The target is an Immunity protein 35 domain-containing protein.

Target sequence: MTEDEARELMSRLLGTQNQIALHPFEFGWAAQEILSPEQRAQGMHVGQGVFIIDQDGVVTAHRSLPPRLIIEEYKAARQTGQTSGRQVWPTTEQPAT

Starting nanobody, numbered sequentially along the chain: EVQLLESGGGEVQPGGSLRLSCAASGSTSSDGFTSWYRQAPGKQREWVSTIFSDGFTLYAESVKGRFTISRDNAKNTLYLQMSSLRAEDTAVYYCARMEKLNLYDGDPHVYWGQGTLVTVKP

Backbone model:
């Protein structure tokens, strides 16, 4: 997955026209939606989080912390074969049988 | 509610082609997106491709250049054109509809089809 693909994915998953800031690291990108001053004044900053997009396009949702801290937490979990955050895409919901 | 019905699966030789269809019915939101997933025997389900409401498409690296996702809005139908098929493409293929992410409302519900089997003979 390219950086441009990751940005386009995040914009569409969130359904937003706002810019998406990407912070590259060894396993992919940490992404944040950049709200306008008007949106922040309206209280839209509540619920802002960091998303991690890995090289395979797997997206996890994380707490509202600086991206550097989320990246370090993600890297530490990855080293033990775990993934920090909650996978939001692709879906992990099972098809009905 | 959304109902999804896949078709077009079958047996094919390596290097062959198939086109899968996914007919949608029921209410759909304009800001959702539709995907193909697949599950091979004994393996976890794998994302294959997505088309978004504005026509933007993404592909898993394993299918890039061989598969093409498309849709016909008049027929409310999603397609997956598969070419250069390989044995590792053997799987049940699922159509899935998902709404945009909203972290306050929890994970969006995913609507699934029943699946269609694609077998690529070794």
């Amino acid at each position: 997955m390219t950086e441009d693909e990751a940005r386009e994915l995040m914009s569409r998953l969130l359904g937003t026209q706002n810019q998406i800031a990407l912070h590259p690291f060894e396993f992919g990108w940490a992404a944040q939606e950049i709200l306008s001053p008007e949106q922040r004044a309206q209280g839209m900053h509540v619920g802002q989080g960091v998303f991690i997009i890995d090289q395979d396009g797997v997206v996890t949702a994380h707490r509202s912390l600086p991206p550097r801290l989320i990246i370090e937490e993600y890297k530490a979990a990855r080293q033990t074969g775990q993934t920090s955050g909650r996978q939001v895409w692709p879906t992990t919901e099972q098809p009905a049988t | 509610e959304v109902q999804l019905l896949e078709s077009g699966g079958g047996e094919v030789q390596p290097g062959g082609s198939l086109r899968l269809s996914c007919a949608a019915s029921g209410s759909t939101s304009s800001d959702g997106f539709t995907s193909w997933y697949r599950q091979a025997p004994g393996k976890q389900r794998e994302w294959v491709s997505t088309i978004f409401s504005d026509g933007f498409t993404l592909y898993a690296e394993s299918v890039k250049g061989r598969f093409t996702i498309s849709r016909d809005n008049a027929k409310n139908t999603l397609y997956l054109q598969m070419s250069s098929l390989r044995a590792e493409d053997t799987a049940v293929y699922y159509c899935a509809r998902m709404e945009k992410l909203n972290l306050y409302d929890g994970d969006p519900h995913v609507y699934w089809g029943q699946g269609t089997l694609v077998t690529v003979k070794p």

All structures here are computer models, and the effects on binding are predicted from them rather than measured.

The first mutant, His109→Leu in the binder's CDR3, comes out ahead of the starting design in the prediction. Histidine only grazes target Glu93, and leucine has no lasting partner. The benefit may come from a shifted pose, which brings binder Leu101 against target Phe51 and binder Leu103 against target Glu33. This mutant becomes the reference, the design that further edits build on and are compared with.

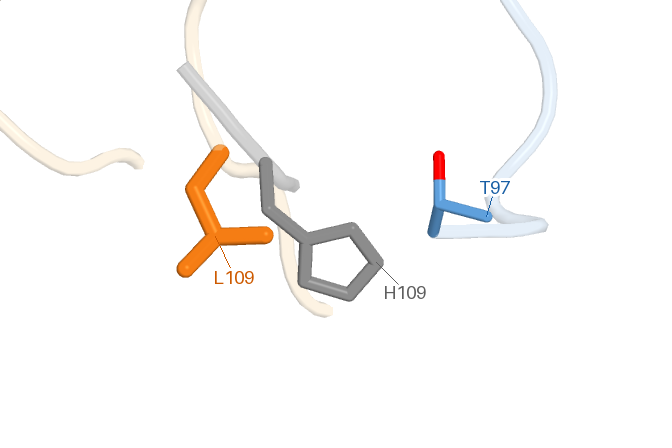
His109→Leu with target Thr97, showing the old side chain in gray, the new one in orange and the target in blue. Each close-up shows one of several predicted models, with close polar atoms joined by dashes; the text counts only contacts that most of the models share.

Thr34→Ser/Met98→Glu/Asp105→Thr is predicted to stabilize the complex. In CDR3, Thr105 keeps the backbone hydrogen bond to target Arg86 and adds packing against target Ala61, while Glu98 loosens the contact methionine had with target Trp89. Position 34 in CDR1 has no steady partner either way. Threonine's methyl group may suit the small nonpolar alanine, but no edit is isolated. All three enter the reference.

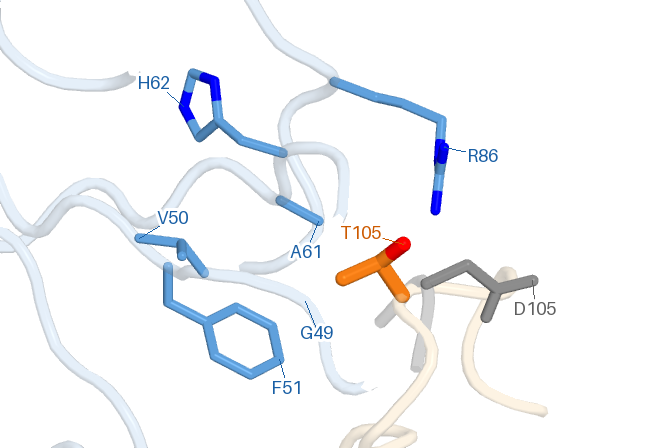
Asp105→Thr with target Phe51, Ala61, His62 and Arg86.

With Leu101→Met, the design comes out behind in the prediction. This CDR3 leucine rests against target Leu13, Phe51 and Val88 and shares a backbone hydrogen bond with Leu13. Methionine retains only the Leu13 packing as the pose moves, suggesting that a flexible, unbranched chain fits this patch less well. The reference stays.

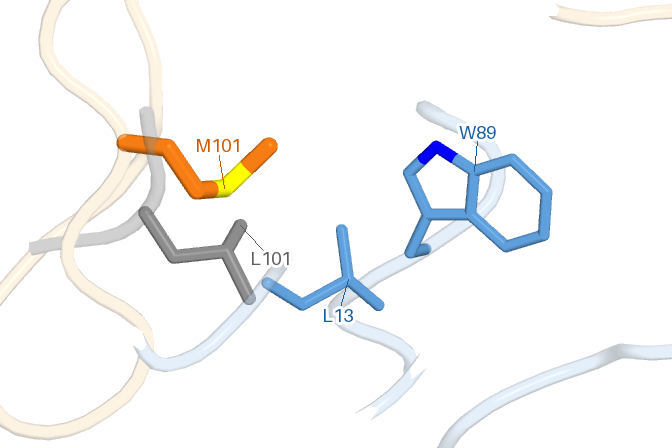
Leu101→Met with target Leu13 and Trp89.

Thr50→Tyr/Asp54→Ile/Tyr104→Phe is predicted to destabilize the complex greatly. The edits remove the CDR2 charge that pairs with target Arg12 and the CDR3 hydroxyl that bonds to the backbone of target Met44, while adding bulk near target Trp89. Any of these could matter, but the mutant cannot be placed reliably on the target.

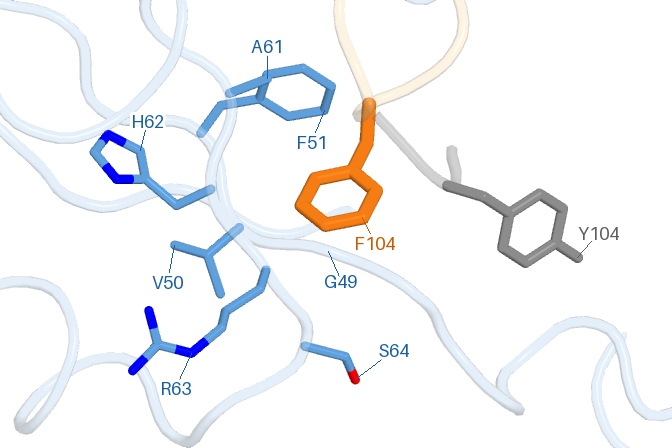
Tyr104→Phe overlaid on the reference pose, with target Gly49, Phe51 and His62.

Phe33→Leu comes out about level in the prediction. The CDR1 ring lies against target Leu13 and Trp89, which the smaller leucine scarcely reaches. A shift in pose may compensate, bringing binder Thr50 onto target Trp89 and binder Phe52 onto target Leu9, although some CDR3 contacts go. The reference keeps Phe33.

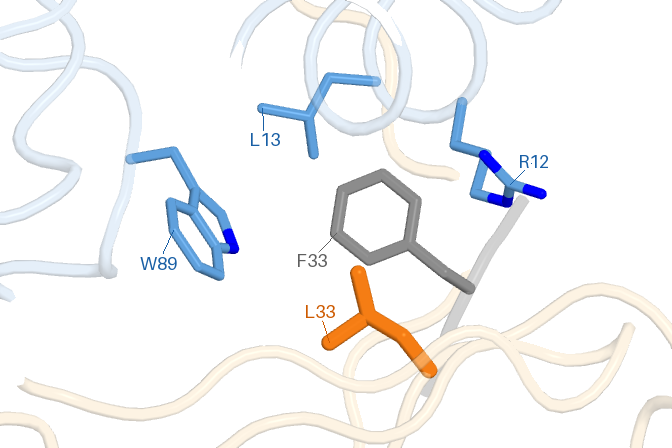
Phe33→Leu with target Arg12, Leu13 and Trp89.

The prediction puts Phe52→Gln/Asp54→Trp/Gly106→Asp/Asp107→Tyr far behind. In the reference, binder Asp54 and Asp107 form salt bridges with target Arg12 and Arg86, respectively, and binder Phe52 covers target Arg12 and Leu13. Losing both bridges and the ring is plausibly costly, though no dependable pose is available to check this.

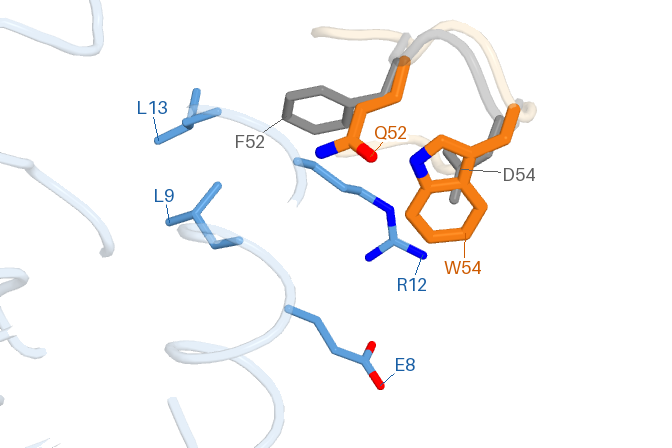
Phe52→Gln/Asp54→Trp overlaid on the reference pose, with target Leu9, Arg12 and Leu13.

Phe56→Trp/Lys100→Ile/Leu101→Val/Pro108→Thr comes out ahead in the prediction. Where CDR2 Phe56 meets only target Arg12, tryptophan spreads along the target helix over Glu5, Glu8, Leu9 and Arg12. In CDR3, position 100 trades target Leu14 and Gly15 for Leu13, while Val101 and Thr108 make no persistent contact in the shifted pose. The broader ring may outweigh the loss of Leu101's contacts, but the edits act together, and all four join the reference.

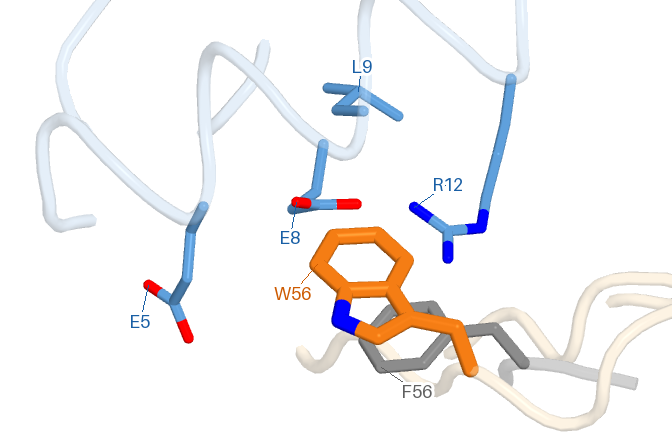
Phe56→Trp with target Glu5, Glu8, Leu9 and Arg12.

For Leu58→Gly, a large destabilization is predicted. This CDR2 leucine nestles against target Met1, Glu5 and Leu9, and glycine has no side chain to take its place. Binder Trp56 also loses target Glu5, Glu8 and Leu9, so the leucine may support the neighboring ring as well as covering the helix itself.

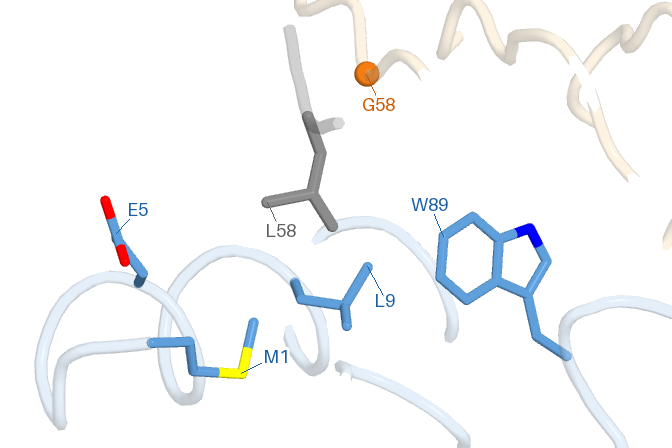
Leu58→Gly with target Met1, Glu5, Leu9 and Trp89.

Trp56→Leu/Ile100→Arg/Tyr104→Gly falls far behind in the prediction. Binder Leu56 reaches only target Glu8 and Arg12, and binder Arg100 leaves target Leu13 to bond with the Arg12 backbone. Gly104 offers backbone hydrogen bonds but lacks the ring that lay against target Leu14, Gln48 and Phe51. The new polar contacts seem a poor exchange for buried nonpolar surface.

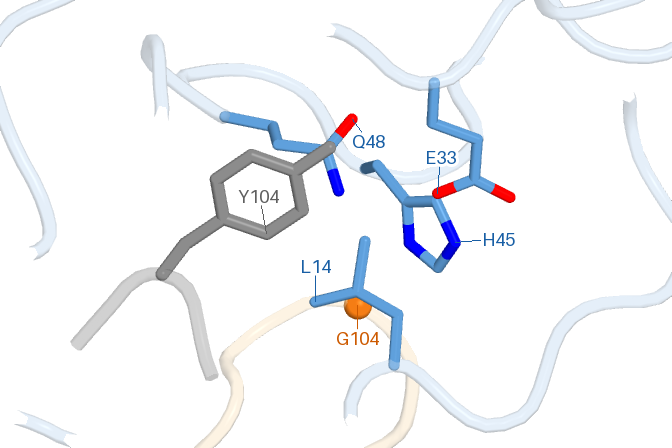
Tyr104→Gly with target Leu14, Glu33, His45 and Gln48.

Leu58→Lys is predicted to destabilize the complex. Lysine leans on target Trp89 instead of Met1, Glu5 and Leu9. Despite its positive charge, it forms no salt bridge with target Glu5, and binder Lys64 loses its own. The long side chain still provides some packing, perhaps explaining why it costs less than glycine.

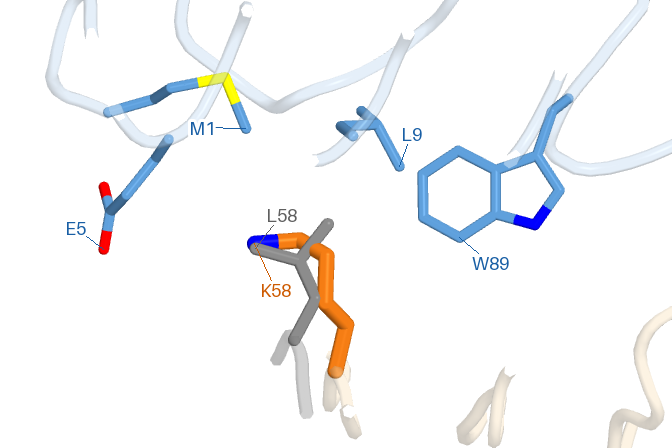
Leu58→Lys with target Met1, Glu5, Leu9 and Trp89.

The mutant Phe52→Tyr/Asp54→Gln/Tyr104→Gln/Val110→Met trails by a wide margin in the prediction. It adds a hydroxyl to the ring facing target Leu9 and Leu13, removes the charge opposite target Arg12, gives up aromatic contact with target Phe51 and lengthens the side chain at target Thr91. Its placement is too uncertain to show which change hurts.

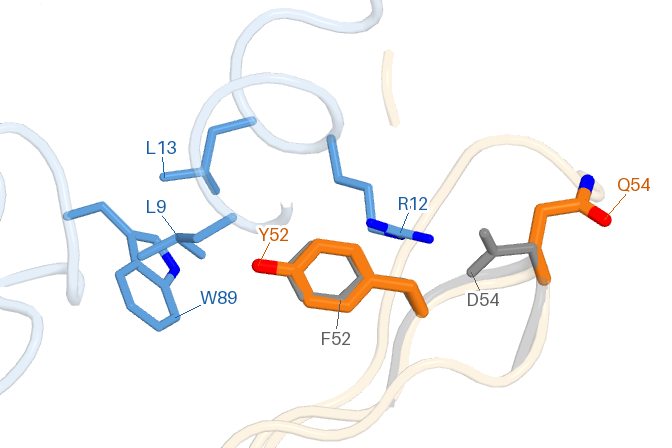
Phe52→Tyr/Asp54→Gln overlaid on the reference pose, with target Leu9, Arg12 and Leu13.

Phe33→Met/Trp56→Ser/Tyr104→Ser is expected to destabilize the complex severely. Binder Met33 preserves contact with target Leu13 and Trp89. Ser56, however, replaces broad coverage of the helix with a hydrogen bond to target Arg12, and Ser104 holds none of tyrosine's partners. Losing these two large rings is the likelier cause.

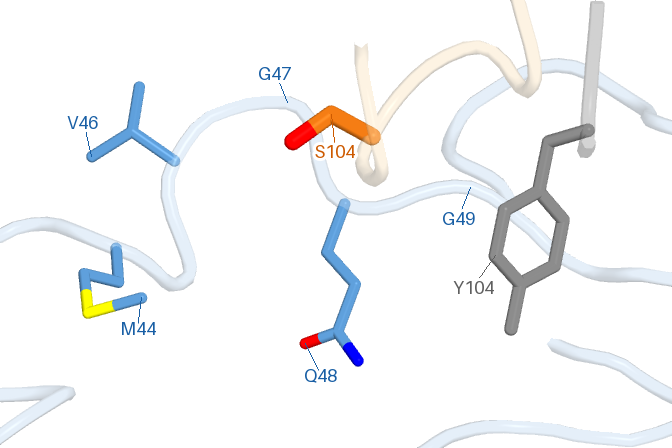
Tyr104→Ser with target Met44, Val46, Gly47 and Gln48.

Leu58→Asp lands far behind in the prediction. No trustworthy pose emerges, but a short, charged side chain is probably a poor substitute against nonpolar target Met1 and Leu9, and it may also repel target Glu5.

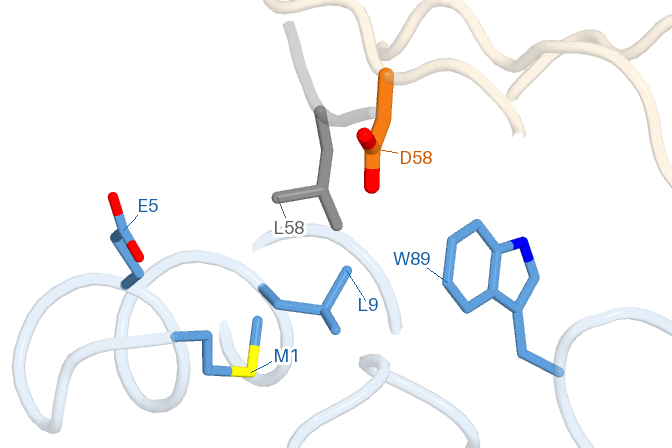
Leu58→Asp with target Met1, Glu5, Leu9 and Trp89.

Combining Phe52→Tyr/Leu58→Trp/Thr105→Tyr is predicted to destabilize the complex markedly. Binder Phe52 and Leu58 both meet target Leu9 in the reference, while the Thr105 backbone bonds to target Arg86. Every replacement is larger, so crowding is possible, though the modelling settles on no convincing arrangement.

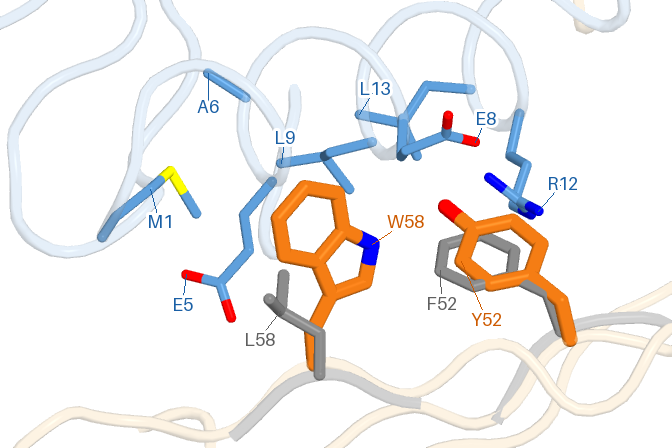
Phe52→Tyr/Leu58→Trp overlaid on the reference pose, with target Met1, Glu5, Leu9 and Leu13.

With Phe52→Gly/Leu58→Glu/Leu103→Arg, the design comes out far behind in the prediction. CDR3 Leu103 sits among target Leu13, Leu14, Phe51 and Val88, an unpromising place for a charge. CDR2 meanwhile loses a ring and gains an acid near target Glu5. These explanations rest on the reference, since the mutant's pose is unresolved.

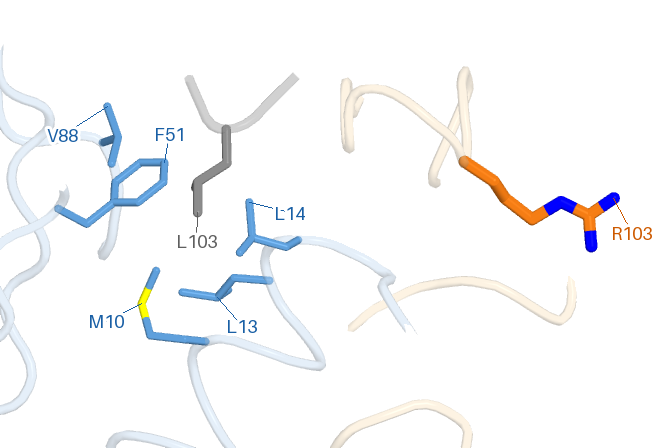
Leu103→Arg overlaid on the reference pose, with target Leu13, Leu14, Phe51 and Val88.

Trp56→Phe/Ile100→Lys/Leu103→Ala/Thr108→Pro brings a large predicted destabilization. Binder Phe56 touches only target Arg12, Lys100 moves from target Leu13 to Leu14, and Pro108 merely brushes the target. Ala103 exchanges leucine's hydrophobic contacts for a backbone hydrogen bond to target Gly49. Thinner packing in both CDR2 and CDR3 probably contributes.

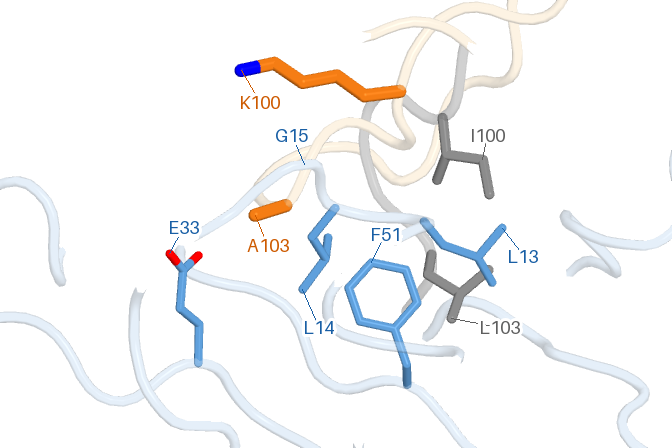
Ile100→Lys/Leu103→Ala with target Leu13, Leu14, Gly15 and Phe51.

The prediction places Thr50→Leu/Leu58→Val/Glu98→Asp a long way behind. Binder Leu50 gains packing against target Trp89, but Asp98 loses glutamate's hydrogen bond to that residue, and Val58 only skims target Met1 and Glu5. Both shortened side chains keep their chemical character, which suggests that reach matters too.

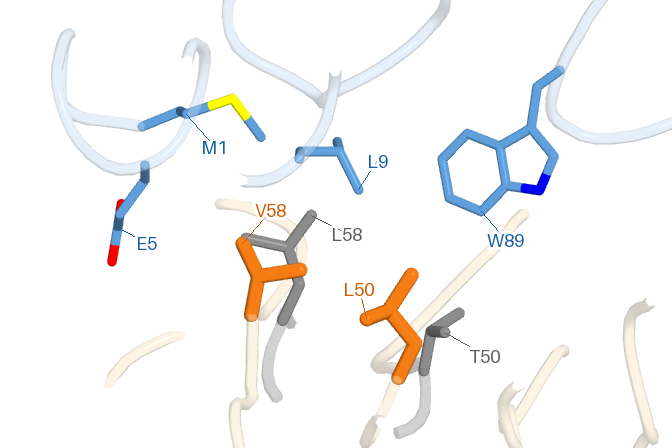
Thr50→Leu/Leu58→Val with target Met1, Glu5, Leu9 and Trp89.

Trp56→Phe/Glu98→Asn/Leu103→Ala/Thr108→Pro is predicted to destabilize the complex greatly. Binder Phe56 and Ala103 again cover less of the target, and Asn98 drops the hydrogen bond to target Trp89. As the pose changes, binder Leu58 leaves target Met1, Glu5 and Leu9 for Trp89. A new contact from Pro108 to target Val88 apparently cannot compensate.

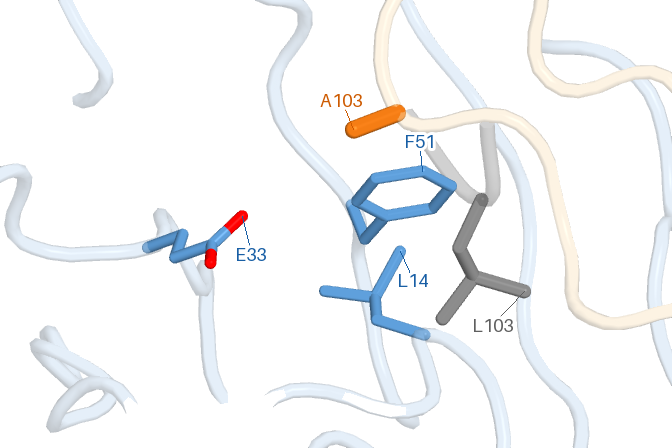
Leu103→Ala with target Leu14, Glu33 and Phe51.

The best design overall is the standing reference, Thr34→Ser/Phe56→Trp/Met98→Glu/Lys100→Ile/Leu101→Val/Asp105→Thr/Pro108→Thr/His109→Leu. It comes out far ahead of the start in the prediction, and its interface is modelled with confidence.

Final sequence: EVQLLESGGGEVQPGGSLRLSCAASGSTSSDGFSSWYRQAPGKQREWVSTIFSDGWTLYAESVKGRFTISRDNAKNTLYLQMSSLRAEDTAVYYCAREEIVNLYTGDTLVYWGQGTLVTVKP

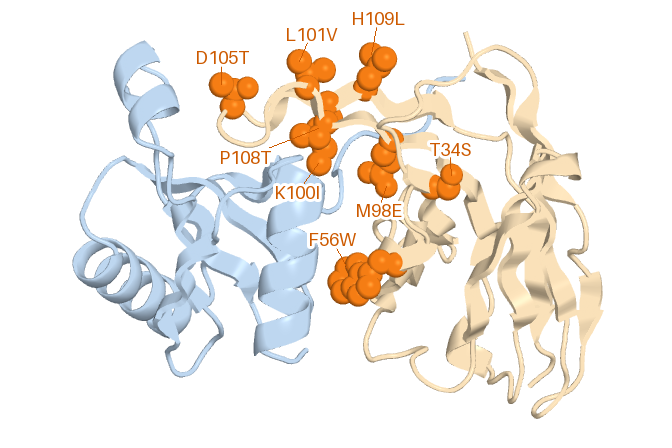
The whole final complex, with the target pale blue, the binder pale orange and the side chains that differ from the start as orange spheres.

The predictions favor a binder whose CDR2 covers the target helix from Glu5 to Leu13, using aromatic Phe52, broad Trp56 and nonpolar Leu58. Binder Asp54 and Lys64 add salt bridges to target Arg12 and Glu5. The evidence is clearest at position 58, where glycine, lysine and aspartate each lose to leucine as single edits.

In CDR3, the predictions favor hydrophobic Leu103 against target Leu13, Leu14, Phe51 and Val88, and Tyr104 for both packing and hydrogen bonds to target Glu33 and Gln48. Binder Glu98 has the reach to bond with target Trp89. These preferences are inferred from combined edits. Binder framework residues Tyr37, Arg45, Trp47 and Trp112 hold the target stretch from Trp89 to Pro95 but are never varied, while position 33 tolerates leucine in the design where it is tried. The changes to avoid, on these predictions, are shrinking the side chains at 56, 58, 103 or 104, placing charge against the nonpolar patches, and enlarging several interface residues at once.